# Reading a minibinder's interface with AlkB, mutant by mutant

The starting design is an 89-residue helical minibinder that rests against its target mainly through helix 2, helix 4 and the loop leading into helix 2. The target is the alpha-ketoglutarate-dependent dioxygenase AlkB from a Gammaproteobacteria bacterium.

Target sequence: MIYPLQTSLPGLGEIDSPESGIREIEDFLENPDGWFERFATGLAWNRRMRSRHTFTFGHVYDPGHGLRFIRNMPGYLEPLLEKMHRVFGFFPNNCLANYYPDGTHYIGFHSDQGEEMKSGAGVAIVSLGAVRTMVIRRIDNPDNKFFYPLKPGSVIYMKDEIQKTWEHGIPKQAGKGPRISLSFRHLVN

Starting binder sequence: MSPKKLAKKLMDELDGRFTARTAEELIESFAKMSLERKKAVYEELSKFAEKKGKEIKEGKTKMSPEEAEEFLEHMGDILEILKEEIEKQ

A model of the two together, with the target as the first chain:
């Protein structure tokens, strides 16, 4: 590899990317196929959104009423929560499971910012099943984008500081099989 | 929160972007409103969706064709959820 890639013209060789605010760890979750089967067959998926199906553990944020408890985190998630604490210093109280039955399912570009997000906390996304590519792009320049293929058992942790500049989504991807993501957030009043 | 303020908050979140709000979260927000408030939010969001649909048809959007289709689908799902909550009363 040629290094350094930086030229003597500072304005042309610089990489504007979200990488400094992203940590990816393969093999974060053991036995991802077993986890996929558990969630795919065991959750009462809400199918009201055509983009993807959802199921939520823990707390949610209601703009009119603040933080609301809706469902216990099941005990079998506790080792995963403990690992997130140990590895990221991250203490989520919300887990949104997203089910993409095939490549026609998607989530449009968004960022995880707002009054309900604990300042300084990131967002962790654990992936199961088929590989889907997350696109992360600048909000003010959508042509400035990066591709993150999300492998089963992996986690992508996005730090709070990138959410004001970068948005992310999972576009439709022809020929893809079923995927489940577990998106962990720390919500506050 | 008044229906107009809630509708504006949702519209600001959706102004050229997708919201990750789930059906469950939307239902929770709507369930605590009176029937009249639900109808008011529905009317405001419907007007917003019509405006955005017109802008897309006129080429007054920075969204790709695929993104525009996804956005309108998302708006339709949100409106249908609220409509169903209205019809339950």
């Amino acid at each position: 590899m040629i290094y350094p890639l930086q030229t003597s013209l500072p304005g042309l060789g610089e990489i504007d990317s979200p990488e400094s605010g992203i940590r990816e760890i393969e093999d974060f979750l053991e036995n991802p196929d077993g986890w996929f089967e558990r969630f795919a067959t065991g959750l009462a998926w809400n199918r009201r959104m055509r983009s993807r199906h959802t199921f939520t553990f823990g707390h949610v944020y209601d703009p009119g009423h603040g933080l609301r408890f809706i469902r216990n985190m099941p005990g079998y998630l506790e080792p995963l929560l403990e690992k997130m604490h140990r590895v990221f210093g991250f203490f989520p109280n919300n887990c949104l499971a997203n089910y993409y039955p095939d490549g026609t399912h998607y989530i449009g570009f968004h960022s995880d910012q707002g009054e309900e997000m604990k300042s300084g906390a990131g967002v962790a996304i654990v992936s199961l099943g088929a590989v889907r590519t997350m696109v992360i792009r600048r909000i003010d320049n959508p042509d400035n984008k990066f591709f993150y293929p999300l492998k089963p058992g992996s986690v992508i942790y996005m730090k709070d500081e990138i959410q004001k500049t970068w948005e992310h989504g999972i576009p439709k991807q022809a020929g893809k099989g079923p995927r489940i993501s577990l998106s962990f957030r720390h919500l506050v009043n | 929160m008044s229906p107009k303020k809630l509708a504006k908050k949702l519209m600001d979140e959706l102004d050229g972007r997708f919201t990750a709000r789930t059906a469950e979260e939307l239902i929770e927000s709507f369930a605590k409103m009176s029937l009249e408030r639900k109808k008011a939010v529905y009317e405001e969001l419907s007007k917003f969706a019509e405006k955005k649909g017109k802008e897309i048809k006129e080429g007054k959007t920075k969204m790709s064709p695929e993104e525009a289709e996804e956005f309108l689908e998302h708006m339709g799902d949100i409106l249908e959820i609220l409509k169903e909550e209205i019809e339950k009363q």

All structures here, and all verdicts on whether binding rises, falls or holds, are computed rather than measured.

The binder sets acidic side chains against a surface rich in arginine. Its Glu24, Glu25 and Glu28, on helix 2, pair with target Arg71, Arg185 and Arg68, respectively. On helix 4, Glu67, Asp77 and Glu84 pair with target Arg137, Arg50 and Arg48. The binder's loop makes backbone hydrogen bonds to target Phe109 and Arg52, while helix 1 leans on target Pro63.

Each mutant is compared with its parent, the best design at that point.

## E25A and E70V

Together, E25A and E70V give a large predicted loss of binding. In the parent, binder Glu25 lies against target Val60 and forms a salt bridge with Arg185. Alanine has neither the reach nor the charge for this, and only grazes target Tyr61 and Asp62. Nearby, binder Arg21 and Thr22 also lose packing. On helix 4, Val70 keeps the contact with target Tyr106, so position 25 is the likelier cause, although the mutations are not tested separately.

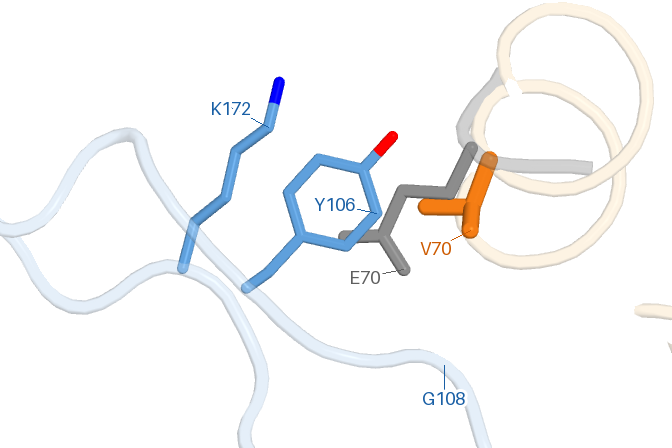
E70V, with the old side chain in gray, the new one in orange, and target Tyr106, Gly108 and Lys172 in blue. The close-ups each come from a single predicted structure, whose polar contacts are dashed; the description keeps to bonds found in a majority of the models.

## D77N

D77N is predicted to weaken binding greatly. Binder Asp77 sits against target Met49 and Arg50, engaging the arginine through both a salt bridge and a hydrogen bond to its backbone. Asparagine, similar in size but neutral, merely brushes Arg50. The binder shifts, breaking the links from its Glu24 to target Arg71 and its Glu73 to target Tyr106. In this parent, the carboxylate appears to help hold the whole pose.

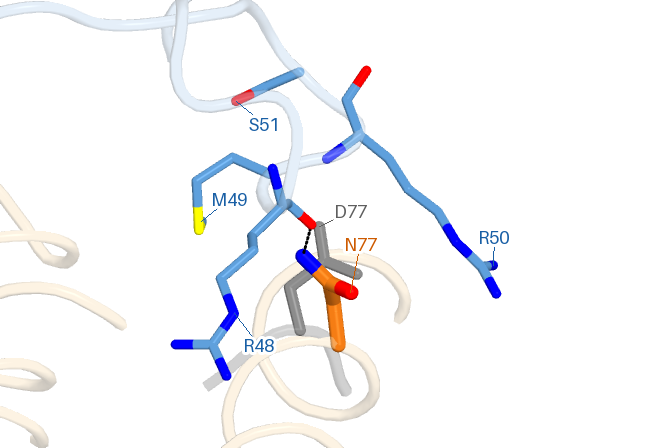
D77N beside target Arg48, Met49, Arg50 and Ser51.

## R17E and F18P

The loop mutations R17E and F18P are predicted to be harmful. Binder Phe18 contacts target Gly108 and shares a main-chain hydrogen bond with Phe109. Proline, which lacks an amide hydrogen and restricts the backbone, makes no lasting contact here. Binder Arg17 only skims the target, whereas Glu17 hydrogen-bonds to the backbone of target Gly108. That new bond evidently does not offset the cost of the pair.

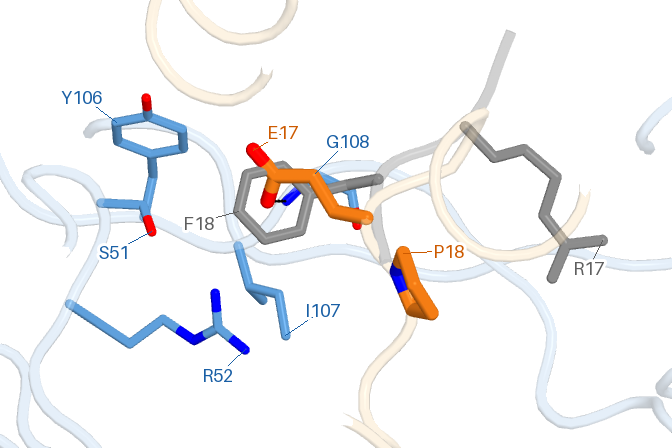
R17E and F18P, with the old binder laid onto the new pose, near target Ser51, Arg52, Tyr106, Ile107 and Gly108.

## R17E and E67Q

Combining R17E with E67Q brings a large predicted loss. The mutant cannot be placed on the target with confidence, so its contacts cannot be read. In the parent, binder Glu67 forms a salt bridge with target Arg137, which neutral glutamine could not reproduce. The charge reversal at binder position 17 may also contribute.

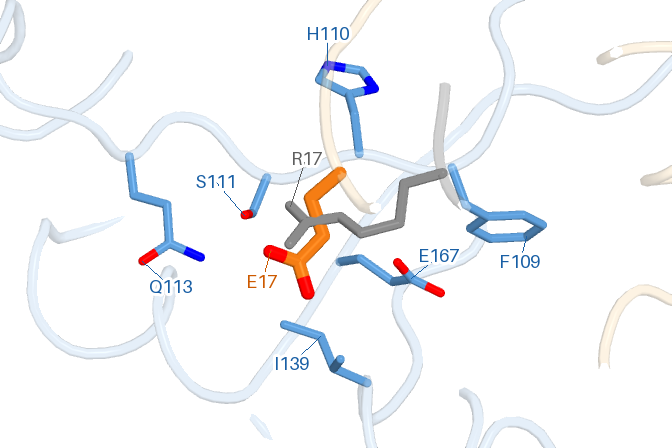
R17E, with the mutant laid onto the parent's pose, near target Phe109, His110, Ser111, Gln113, Ile139 and Glu167.

## R17Y and E24L

The mutant carrying R17Y and E24L is predicted to bind more weakly. Binder Tyr17 stays at the fringe of the interface, as the arginine does. Leu24 gives up the salt bridge to target Arg71 and settles against target Thr54 and Leu96. The pose moves, and binder Thr22 loses its own contact with Leu96. Hydrophobic packing may be a poor exchange for the charge pair, though the tyrosine's share is unknown.

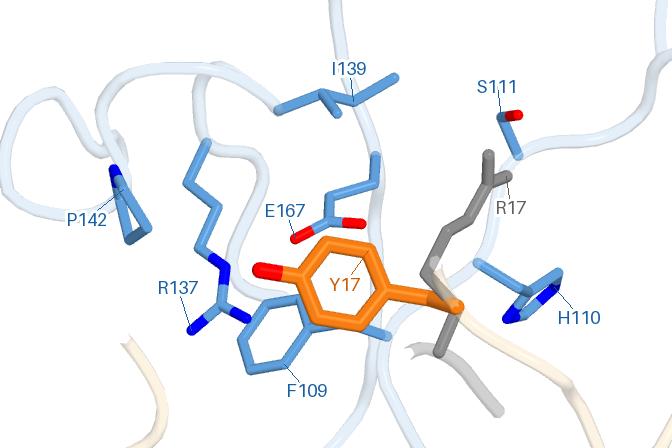
R17Y among target Phe109, His110, Ser111, Arg137, Ile139, Pro142 and Glu167.

## A20P

A20P yields a predicted gain. Like the alanine, binder Pro20 rests on target His110 and hydrogen-bonds through its backbone to Arg52, so the contacts do not explain the improvement. One possibility is that the proline ring holds the loop near its bound shape, reducing the cost of ordering it. The A20P mutant becomes the parent.

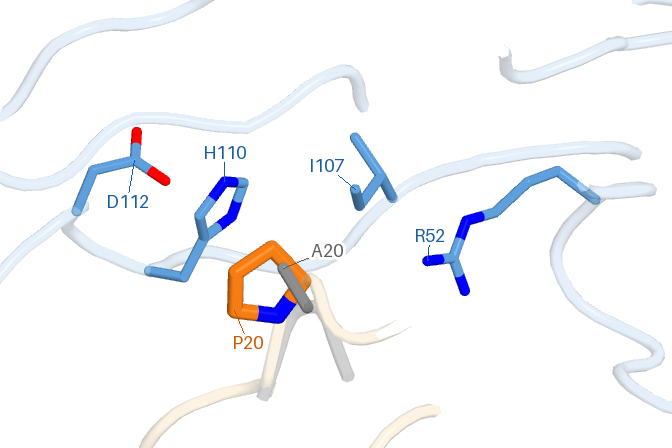
A20P beside target Arg52, Ile107, His110 and Asp112.

## T22I

On the new parent, T22I is predicted to weaken binding. Binder Thr22, just before helix 2, fits against target Thr54 and Leu96 and hydrogen-bonds to Thr56, all on strands. Isoleucine is also branched, but it is larger and has no hydroxyl, and it finds no stable contact. The binder shifts, and its Glu24 loses hydrogen bonds to target Thr56, although its Arg17 gains a salt bridge to target Glu116. The site seems to suit a small side chain that can both pack and hydrogen-bond.

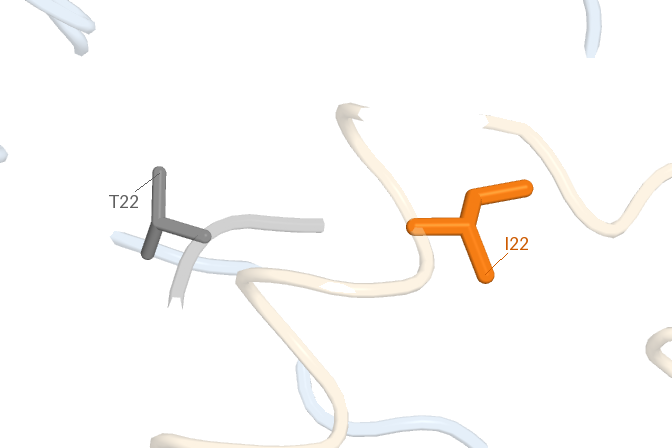
T22I, with the old binder laid onto the new pose and no target residue near enough to draw.

## D77N in the A20P background

With Pro20 in place, D77N produces a large predicted loss. Binder Asn77 keeps none of the aspartate's steady contacts with target Met49 and Arg50. The pose again moves, this time separating binder Glu25 from target Arg185. Whatever the proline contributes, it does not appear to compensate for this change on helix 4.

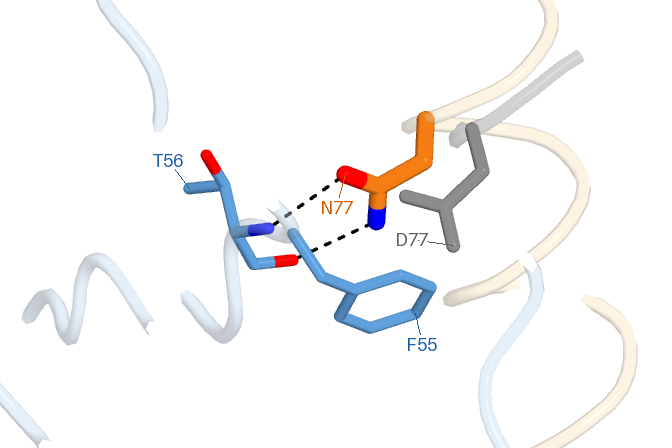
D77N, with the old binder laid onto the new pose, and target Phe55 and Thr56.

## T19S and E24Q

T19S and E24Q are jointly predicted to be harmful. Binder Thr19 has no persistent partner, and serine only brushes target His110. The parent's Glu24 hydrogen-bonds to target Thr56 and pairs with Arg71, whereas Gln24 turns to target Thr54. In the shifted pose, binder Arg21 gains a salt bridge to target Asp112, but binder Thr22 leaves target Thr54 and Leu96. The resemblance to the E24L mutant suggests that the charge at position 24 helps align helix 2, though neither mutant isolates it.

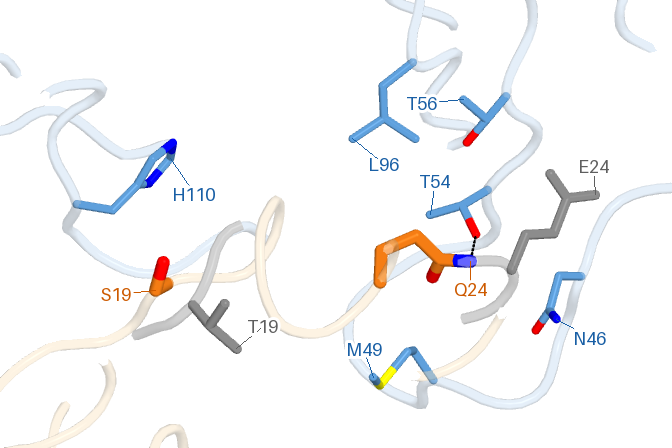
E24Q and T19S, with the old binder laid onto the new pose, near target Asn46, Met49, Thr54, Thr56, Leu96 and His110.

## R17E

On its own, R17E gives a predicted loss. Binder Arg17 lies loosely near several target residues, including Glu167, while Glu17 only grazes Gln113. Farther away, binder Glu24 loses its bonds to target Thr56 and Arg71. The local contacts explain little, but a negative charge may be unwelcome near the target's glutamate.

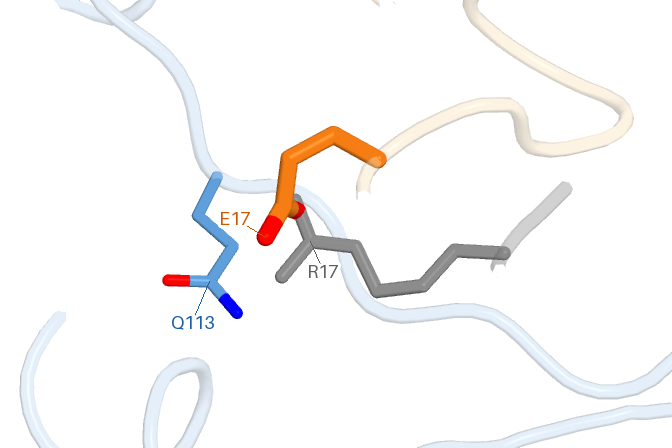
R17E, with the old binder laid onto the new pose, beside target Gln113.

## D77T

D77T is predicted to be very harmful. No reliable pose emerges, so any explanation rests on the parent. Threonine removes the charge facing target Arg50 and places a branch next to the backbone, which helices generally tolerate poorly. Either could disturb the seating of helix 4.

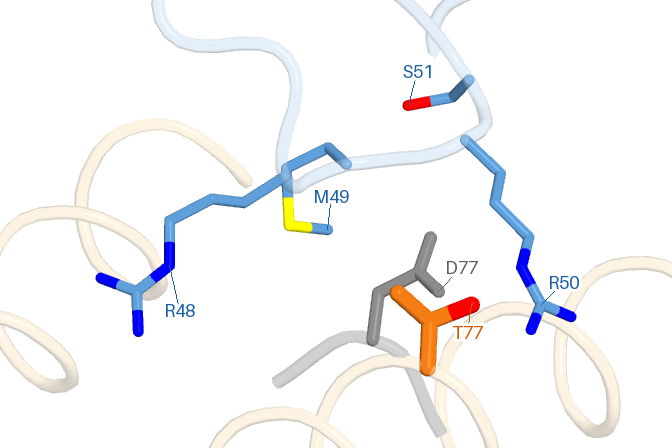
D77T with target Arg48, Met49, Arg50 and Ser51.

## D77E

D77E leads to a large predicted loss, and the binder's placement is again uncertain. Glutamate keeps the negative charge, so charge alone is not enough at position 77. Its extra methylene may prevent the close fit that lets aspartate bond to the backbone of target Arg50 while lying against Met49.

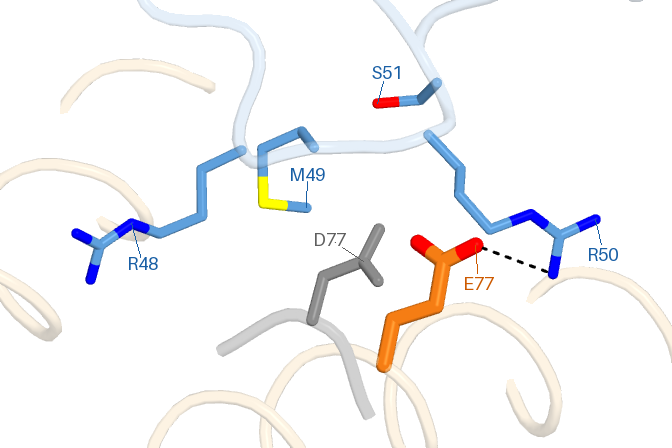
D77E with target Arg48, Met49, Arg50 and Ser51.

## L6M and S29K

L6M with S29K is predicted to weaken binding sharply. On helix 2, Lys29 forms a salt bridge to target Asp62, which the parent's serine hardly reaches. On helix 1, however, Met6 loses the leucine's contact with target Pro63. Binder Glu24 also loses a hydrogen bond to target Thr56, and binder Glu25 its salt bridge to target Arg185. Either mutation could be responsible, and a new charge pair plainly does not guarantee a better prediction.

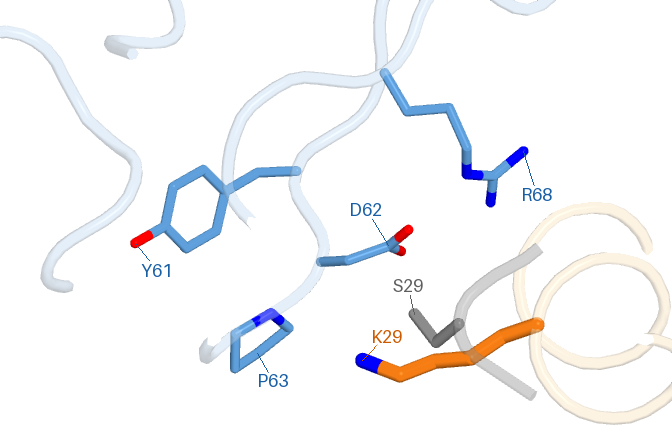
S29K near target Tyr61, Asp62, Pro63 and Arg68.

## R17K

R17K is predicted to be harmless, leaving binding about the same. Like arginine, the binder's lysine makes only glancing contact with target Phe109, Gln113, Ile139 and Glu167. Set beside R17E, this suggests that charge matters more here than the exact shape of the side chain. The parent keeps Arg17.

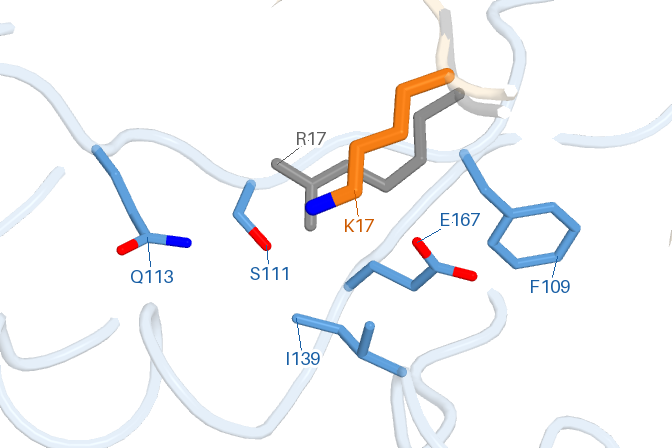
R17K near target Phe109, Ser111, Gln113, Ile139 and Glu167.

## P20M

For P20M, the result is a predicted loss. Binder Met20 still touches target His110, but the backbone hydrogen bond to target Arg52 disappears, as do the hydrogen bonds from binder Glu24 to target Thr56. Alanine and proline both keep the Arg52 bond, so a compact residue probably supports this loop better than a long, flexible one.

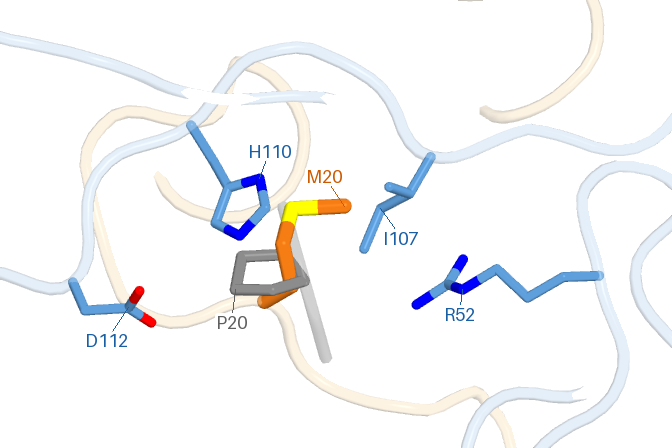
P20M beside target Arg52, Ile107, His110 and Asp112.

## F18S and D77N

Together, F18S and D77N are predicted to strengthen binding. In the parent, binder Phe18 nestles against target Ser51, Tyr106, Ile107 and Gly108 and bonds to the backbone of Phe109. Ser18 gives this up and lies lightly along the target loop from His110 to Glu116. Binder Thr19 gains a hydrogen bond to target Arg185, while binder Glu25 loses its salt bridge there and Glu24 its hydrogen bonds to target Thr56.

On helix 4, Asn77 has no salt bridge, but it stays against target Met49 and Arg50 and hydrogen-bonds to the backbones of Arg48 and Arg50. D77N alone is a large predicted loss in this same parent, so its effect must be read together with position 18. Removing the aromatic ring may let the loop settle in a way that accommodates asparagine. F18S is not tested alone, so whether Asn77 is helpful or merely tolerated remains open. Both mutations are kept.

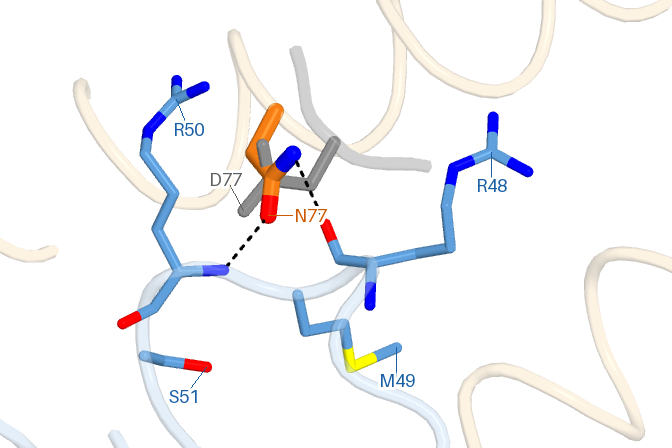
D77N with target Arg48, Met49, Arg50 and Ser51.

## The final design: F18S, A20P and D77N

The best design carries F18S, A20P and D77N, with a large predicted gain over the start and a confidently modelled interface.

Final binder sequence: MSPKKLAKKLMDELDGRSTPRTAEELIESFAKMSLERKKAVYEELSKFAEKKGKEIKEGKTKMSPEEAEEFLEHMGNILEILKEEIEKQ

Its loop now grips the target differently. Binder Gly16 and Thr19 make main-chain hydrogen bonds with target Ser111 and Gln113, respectively. Thr19 also bonds to target Asp112 and Arg185, and the backbone of binder Pro20 now bonds to Arg185 in place of Arg52.

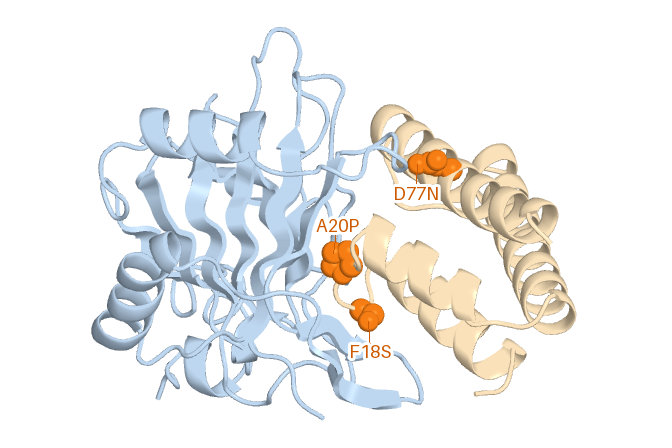
The whole final complex, with the target in pale blue, the binder in pale orange and the side chains changed by F18S, A20P and D77N as orange spheres.

## What this target wants from a binder

The predictions favor acidic side chains facing the target's arginines, with binder Glu24, Glu28, Glu67 and Glu84 meeting Arg71, Arg68, Arg137 and Arg48. Mutants that neutralize position 24, 25 or 67 all fare worse, although each carries a second mutation. In the binder's loop, the predictions favor proline at 20 against target His110, a small hydroxyl-bearing threonine at 22 against the target's strands, and arginine or lysine at 17.

Binder position 77 appears to need a short polar side chain that can bond to the target backbone around Arg50: aspartate when position 18 is phenylalanine, or asparagine when it is serine. The predictions argue against threonine or glutamate at 77, asparagine there alongside Phe18, larger hydrophobic residues at 20 or 22, and a negative charge at 17. Because many of these mutations alter distant contacts, each is best judged across the whole interface and in the sequence that will carry it.